Interviewer: The target is a YqaJ viral recombinase domain-containing protein: MSGRRPEKSKASQPPGLSGTDAAVALGLSPFKSPVRLWMEMTGRREMLPAGGVPSSHQASGDYWAHVLETVLSAHYRLRAGCKLRPARQTTHPKHSWMLGGGAQSVCGSTDLQLLLCIAAGLPEAAHWSGEMPLYVRARALHELVVASARTLDVMVLVGGRDLQVHRVHSTAEAAEELLAQEHAFWQCVQSQRPPPVDLAIDPRLLLTLPIERLDRAYAALDPTH

The starting design is a 63-residue minibinder: MTEEEKREKARRKGEEILEALEEYLEDLREDDDDDDDDDLEEILEAFKALIKTYPDIFLNFGD

Structure prediction before any mutation:
């Protein structure tokens, strides 16, 4: 009786916050507000505006992202000369509400290294025109905290054209603050009280994470002025 | 380089990545039960269609 189910479309209360949820809970996501997430997690979806996201559009986008992200994993494996383990659902050892498994483990003789593959479509492409977006930094830091890992590589395909690799390093201060603010949000879920509108993390803690750009080989392939 | 030459280069890069994907998926199959064969086959077919339909994605994948 292995506990891995292919998810079915059955809606149920999630047992905690994933890395994607963490970015939302901290008010960093451009896609969903903390109050919206809280309503979803507490079963209050009926209080939301009727004009929700169309199901067929969401399902189609998720399918292609999954395909592309699988391809990105294979590409990273080839480039790094490494072995990858499939992502496995995990929880933080001290905080069962803090859900990992959004990132894969990179195997080998090195210390624990994580990999997070992202297919960022055209609507998100502008978020990557500069440095790694705050919501991705939060997602990456969340996975690092749950796994007690120090580094995580983000491989992102931006707008179907630009492939980037970023190595993110955790810091104790950012990890502690992320945990505290996620916990505060989770307590709002458990107590059925809406999160305060100003629940947030100091964005400087995320902006100062050490991040290395590793994908230099993807600079212009041929000049075509 | 003409647009046609760029597109053909992109297709060749996509096929190189397809080989890497096949190897990666074989690794996954060896680590798991046999219940994923249909999902892995769907991923392979979707990627082959992607190479055929929209190869420009691969122009910026490095060596």
């Amino acid at each position: 009786m292995s506990g891995r189910r292919p998810e079915k479309s059955k809606a149920s209360q999630p047992p905690g916050l994933s890395g994607t949820d963490a970015a939302v809970a901290l008010g960093l996501s451009p896609f969903k507000s903390p109050v919206r997430l809280w309503m979803e997690m507490t079963g209050r979806r009926e209080m939301l505006p009727a004009g929700g996201v169309p199901s067929s559009h969401q399902a189609s986008g998720d399918y292609w992202a999954h395909v592309l992200e699988t391809v990105l994993s294979a590409h990273y494996r080839l480039r790094a000369g490494c072995k990858l383990r499939p992502a496995r659902q995990t929880t933080h050892p001290k905080h069962s509400w803090m859900l990992g498994g959004g990132a894969q483990s990179v195997c080998g003789s090195t210390d624990l290294q994580l990999l997070l593959c992202i297919a960022a479509g055209l609507p998100e492409a502008a978020h990557w025109s500069g440095e790694m977006p705050l919501y991705v930094r939060a997602r990456a830091l969340h996975e690092l905290v749950v796994a007690s890992a120090r580094t995580l590589d983000v491989m992102v395909l931006v707008g179907g054209r630009d492939l980037q690799v970023h190595r993110v390093h955790s810091t104790a201060e950012a990890a502690e603050e992320l945990l505290a603010q996620e916990h505060a949000f989770w307590q709002c879920v458990q107590s059925q009280r809406p999160p305060p509108v100003d629940l947030a993390i100091d964005p400087r803690l995320l902006l100062t994470l050490p991040i290395e750009r590793l994908d230099r080989a993807y600079a212009a392939l041929d000049p075509t002025h | 380089m003409t647009e046609e030459e760029k597109r053909e280069k992109a297709r060749r890069k996509g096929e190189e990545i397809l080989e890497a994907l096949e190897e990666y998926l074989e690794d996954l199959r060896e680590d798991d039960d046999d219940d994923d064969d249909d999902d892995l086959e769907e991923i392979l077919e979707a990627f082959k269609a992607l190479i055929k339909t929209y190869p420009d994605i691969f122009l910026n994948f490095g060596d």

Where do they meet?

Designer: Mainly along the target's helical stretch from Tyr63 to Arg79, with nearby strands and loops. All structures and binding changes here come from computation, not measurement. Each trial swaps binder residues in the template, the best design so far.

Interviewer: Take I43H+A46M+N60H. Ile43 packs against target His66 and Thr70, Ala46 against Trp64 and Val67, and Asn60 hydrogen-bonds to Arg161's backbone.

Designer: It comes out far behind in the prediction, with no reliable pose. A polar ring may suit Ile43's spot poorly, but no swap is isolated.

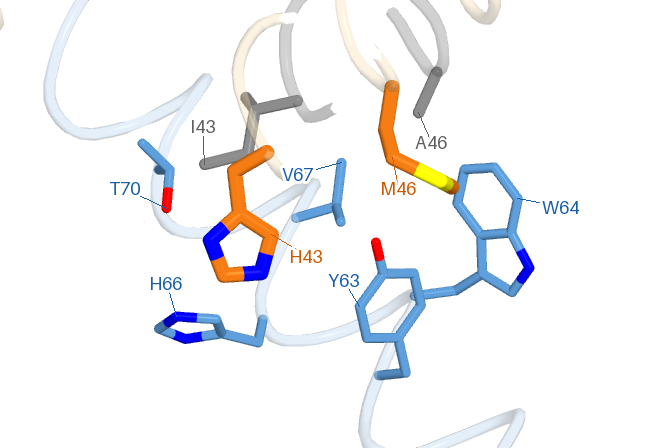
I43H+A46M near target Tyr63, Trp64, His66, Val67 and Thr70, with old side chains gray, new ones orange and target residues blue. Only one of the repeated predictions is pictured each time, with dashes for its possible hydrogen bonds; the text follows the consensus of the predictions, so the two can differ.

Interviewer: What about D27E? Asp27 forms a salt bridge with target Arg77.

Designer: Predicted binding is essentially unchanged, so Asp27 stays. Glutamate keeps the bridge, suggesting that charge matters more than length.

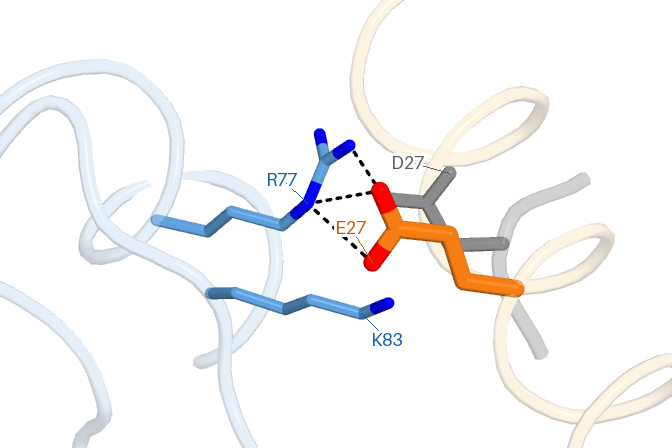
D27E beside target Arg77 and Lys83.

Interviewer: And F47M, where Phe47 rests on target Val71?

Designer: The modelled interface improves greatly, and this becomes the template. Methionine touches the same valine, so contacts alone don't explain it. A flexible hydrophobic chain may fit better than a rigid ring.

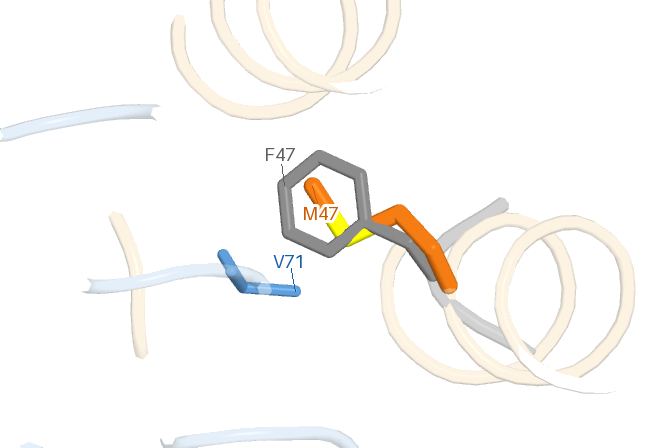
F47M beside target Val71.

Interviewer: In E42V+F61L, Glu42 grazes target Tyr63, while Phe61 nestles among Leu72, His75 and Leu163.

Designer: That badly underperforms in silico, yielding no dependable pose. Leucine may underfill the ring's hydrophobic niche, though Val42 could also be responsible.

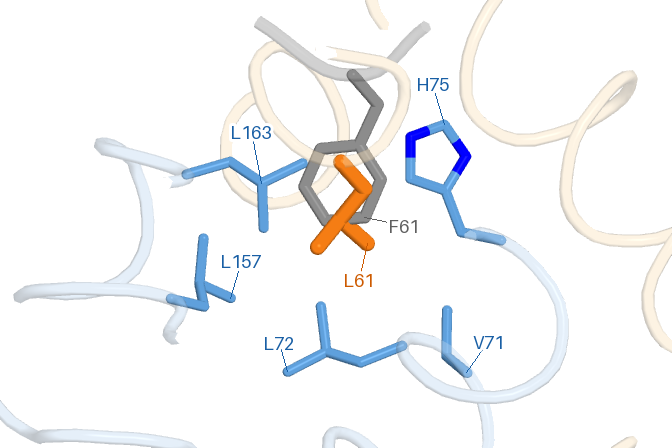
F61L overlaid on the template's pose, near target Val71, Leu72, His75, Leu157 and Leu163.

Interviewer: How about M47I+F58A? Met47 sits on target Val71, which Phe58 only brushes.

Designer: The pair is predicted to destabilize the complex severely. Ile47 reaches target Val67 and Val71, Ala58 makes no lasting contact, and binder Phe61 trades Leu163 for Val71. Branching at 47, or lost support from Phe58, may disturb the packing.

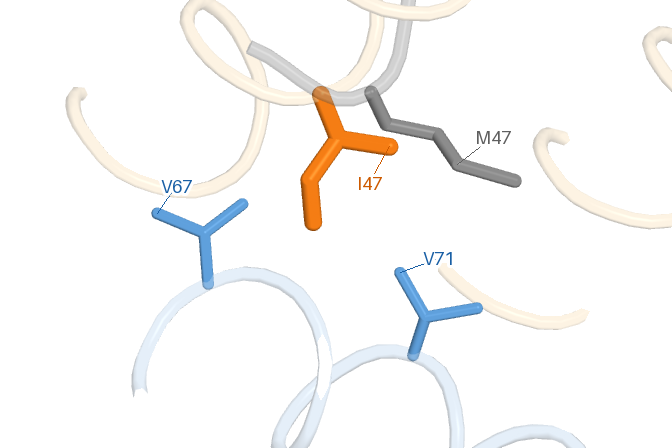
M47I beside target Val67 and Val71.

Interviewer: Consider A20F+L28I+D33N. Ala20 meets target Leu78, Leu28 meets Pro86, and Asp33 has no steady partner.

Designer: The modelled interface deteriorates sharply, leaving no trustworthy pose. Phenylalanine might crowd a space suited to alanine, but the swaps can't be separated.

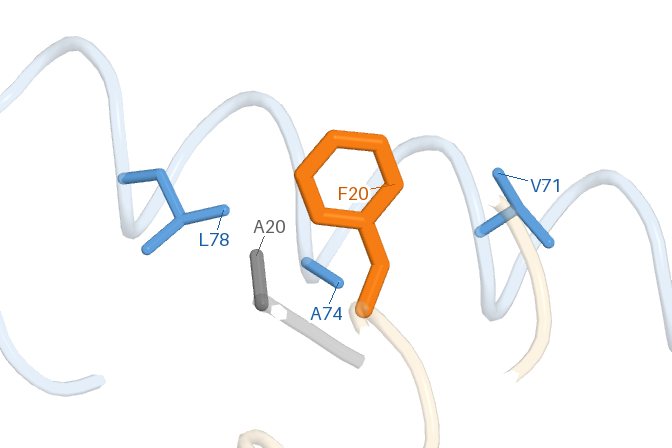
A20F near target Val71, Ala74 and Leu78.

Interviewer: What does M47H do in place of methionine's contact with target Val71?

Designer: It is predicted to diminish binding greatly. Histidine still touches Val71, but a rigid, polar ring probably makes a poor partner for that hydrocarbon side chain.

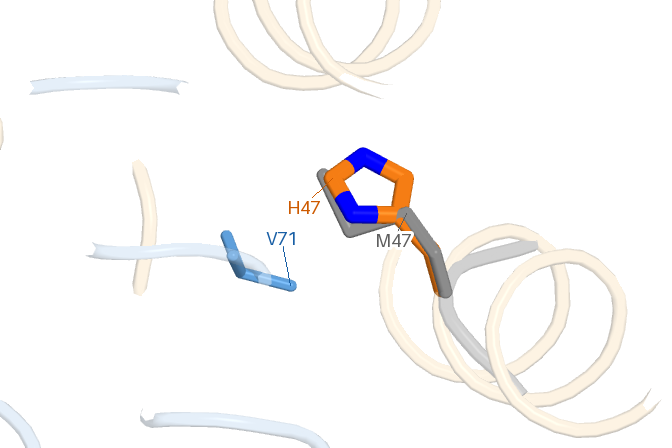
M47H beside target Val71.

Interviewer: Take D39T+M47W+G62H. Asp39 skims target His66, Met47 lies on Val71, and Gly62 skims His75 and Arg79.

Designer: This falls far behind in the prediction, without a credible pose. Tryptophan may be too bulky at 47, although the other swaps cloud that reading.

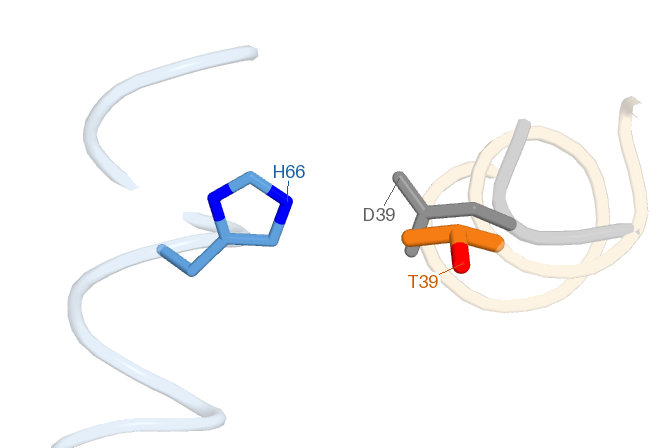
D39T overlaid on the template's pose, beside target His66.

Interviewer: And A46M+N60A? Ala46 touches target Trp64 and Val67, and Asn60 bonds to Arg161's backbone.

Designer: It outperforms the template in silico and replaces it. Met46 adds target Tyr63, while Ala60 packs against Arg161 without the hydrogen bond. Binder Glu42, Ile43 and Phe61 also gain packing, on Tyr63, Val67 and Val71 respectively. Broader nonpolar contact may explain the gain, which neither swap can claim alone.

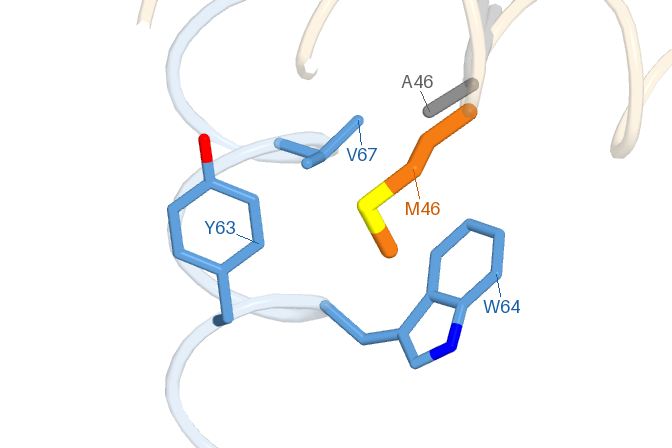
A46M beside target Tyr63, Trp64 and Val67.

Interviewer: In L28Q+D31E+A49K, Leu28 leans on target Pro86, while Asp31 and Ala49 lack steady contacts.

Designer: Predicted binding diminishes steeply, and no convincing pose emerges. The old contacts don't reveal why.

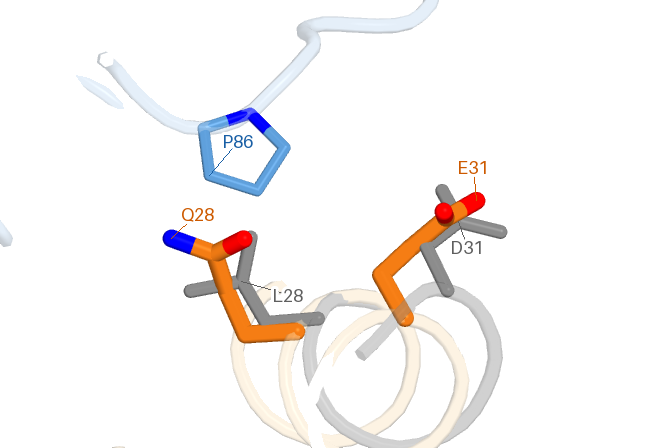
L28Q+D31E overlaid on the template's pose, near target Pro86.

Interviewer: What about L28Q alone, at that contact with target Pro86?

Designer: It comes out level in the prediction, so Leu28 stays. Glutamine keeps Pro86 and hydrogen-bonds to target Gln104 and Leu84's backbone, while binder Lys13 nears the like-charged target Arg79. The new bonds may merely replace bonds to water. The previous loss thus seems to require D31E, A49K or both.

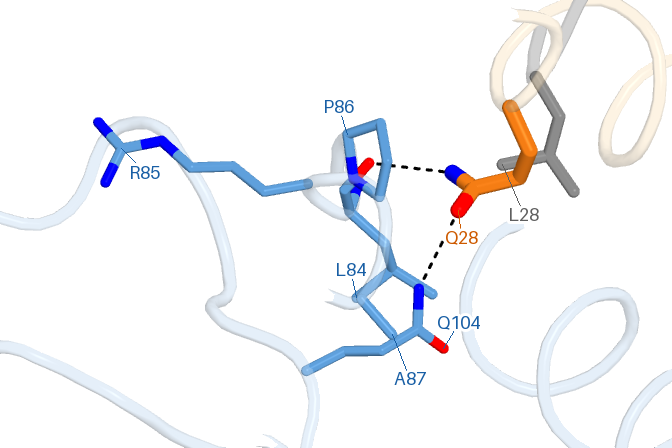
L28Q near target Leu84, Arg85, Pro86, Ala87 and Gln104.

Interviewer: Consider E42S+M46G+D63N. Glu42 packs against target Tyr63, and Met46 against Tyr63, Trp64 and Val67. The binder's Asp63 has no regular partner.

Designer: These are predicted to stabilize the complex, giving a new template. Ser42 and Gly46 both make backbone hydrogen bonds to target Tyr63, and Asn63 grazes Asp222. Binder Leu50 gains target Leu68, while Ile43 loses Val67. Smaller residues may let the helix settle closer, though the credit belongs to the set.

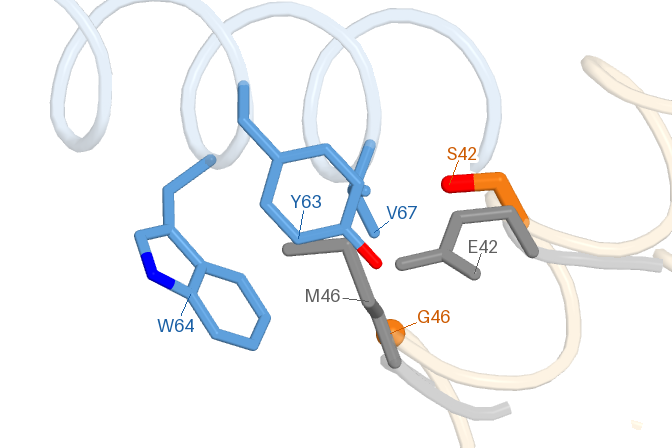
M46G+E42S beside target Tyr63, Trp64 and Val67.

Interviewer: How about L28Q+D39Y? Leu28 touches target Pro86, and Asp39 now hydrogen-bonds to His66.

Designer: The modelled interface holds about steady, and the template stands. Gln28 repeats its earlier contacts. Tyr39 keeps the His66 bond and packs against it and target Arg4, Arg5 and Pro6. Binder Asp36 pairs with Arg5, and Ile43 trades His66 for Val67. The target's N-terminal segment may be too mobile to reward contact.

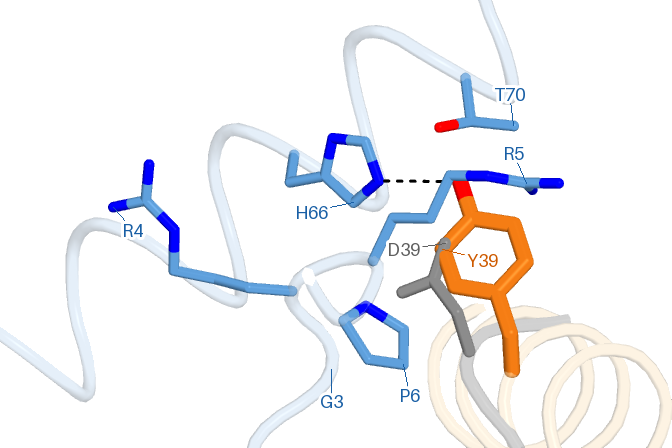
D39Y near target Arg4, Arg5, Pro6, His66 and Thr70.

Interviewer: And I17L, where Ile17 only just reaches target Val71?

Designer: It underperforms drastically in silico, with no reliable pose. So light a contact doesn't explain that. Perhaps isoleucine's shape supports the binder's own core.

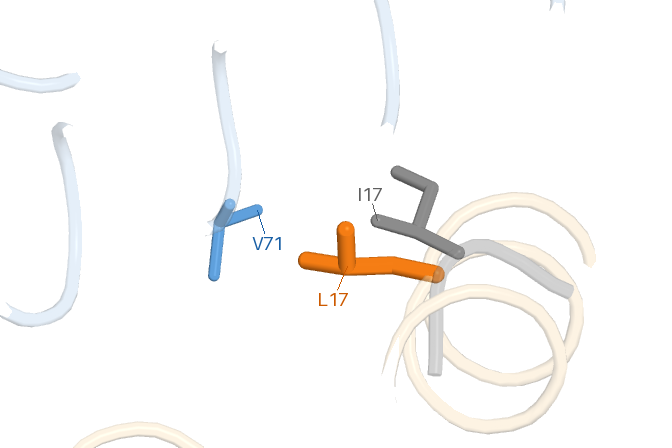
I17L overlaid on the template's pose, beside target Val71.

Interviewer: Take I17L+D32L+D39Y. Ile17 brushes target Val71, Asp32 has no lasting contact, and Asp39 bonds to His66.

Designer: Again the design lands far behind in the prediction, its pose uncertain. I17L alone does as much, so it is the likely cause.

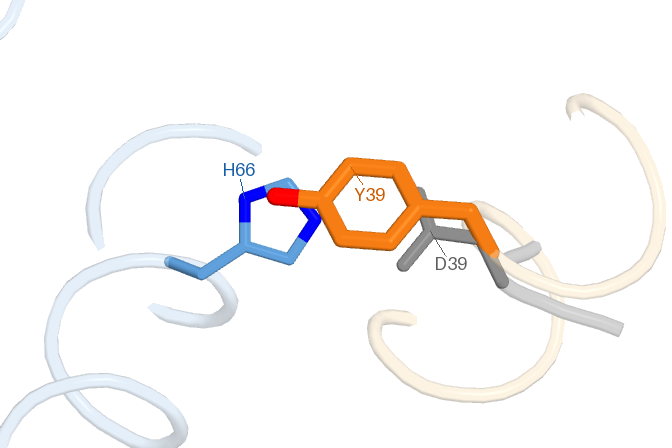
D39Y overlaid on the template's pose, beside target His66.

Interviewer: In D32L+E45K+M47H, Asp32 has no steady partner, Glu45 skims target Tyr63, and Met47 rests on Val71.

Designer: The combination is predicted to destabilize the complex heavily, and no dependable pose appears. His47 is a plausible cause, given its earlier result, but the others may contribute.

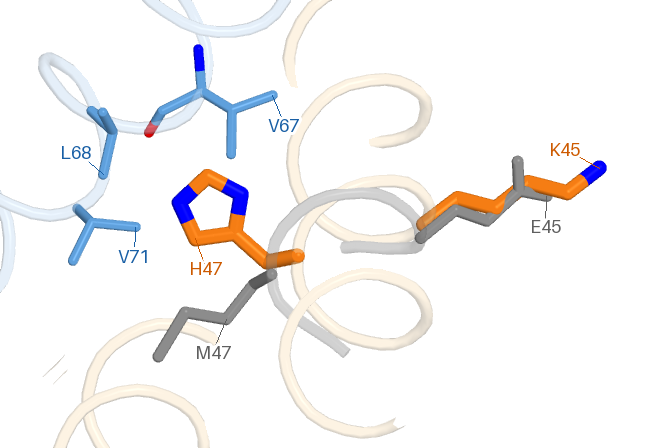
M47H+E45K overlaid on the template's pose, near target Val67, Leu68 and Val71.

Interviewer: What about L28F+I43M+I57S? Leu28 contacts target Pro86, Ile43 contacts His66 and Thr70, and Ile57 contacts Gly160.

Designer: The modelled interface deteriorates badly, with no trustworthy pose. Serine gives up hydrophobic bulk and the other swaps change shape at packing sites, so any could be responsible.

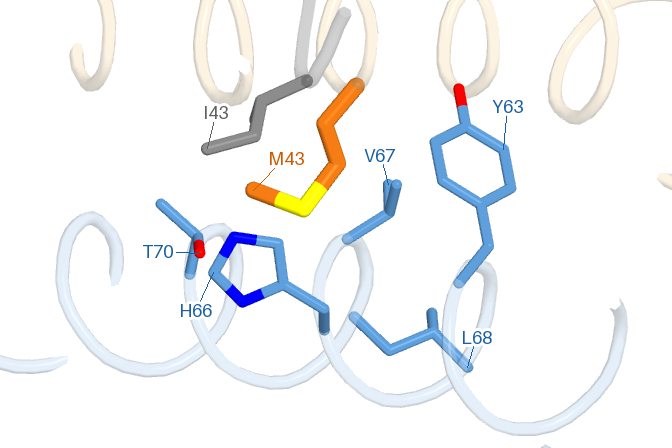
I43M overlaid on the template's pose, near target Tyr63, His66, Val67, Leu68 and Thr70.

Interviewer: Which design is best overall?

Designer: The one carrying E42S+A46G+F47M+N60A+D63N relative to the start. It comes out far ahead of the starting design in the prediction, with a confidently modelled interface: MTEEEKREKARRKGEEILEALEEYLEDLREDDDDDDDDDLESILEGMKALIKTYPDIFLAFGN

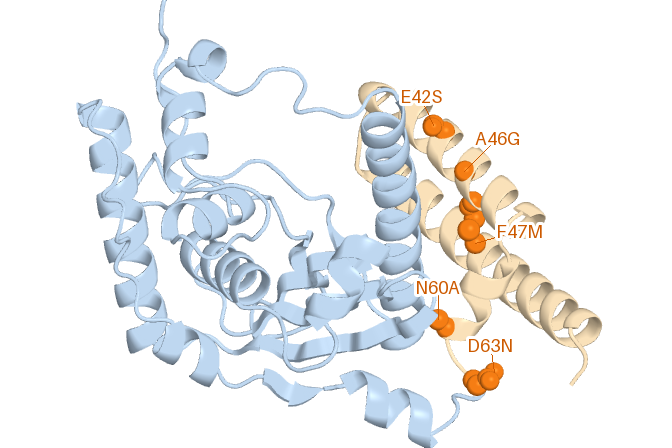
The final complex, with the target pale blue, the binder pale orange and side chains that differ from the start as orange spheres.

Interviewer: So what does this target want from a binder?

Designer: The predictions favor a hydrophobic center around target Val71, built from binder Leu21, Met47 and Phe61. Flexible, nonpolar methionine at 47 is the clearest single gain. Ala20, Tyr24, Ile43, Leu50, Ile57 and Ala60 extend the packing, though none is tested alone.

At the edges, the predictions favor acids at binder 23 and 27 facing target Arg77, and at 31 facing Lys83, with hydrogen bonds from Tyr24 to target Gln104 and Asp39 to His66. Small residues at 42 and 46, bonding to target Tyr63, do well as part of a set.

They argue against histidine at 47 and leucine at 17 and, less certainly, against bulk at 20 or shrinking Ile57, Phe58 or Phe61. Extra contacts from Gln28 or Tyr39 bring no predicted gain, so fit at the center appears to matter more than reach at the rim.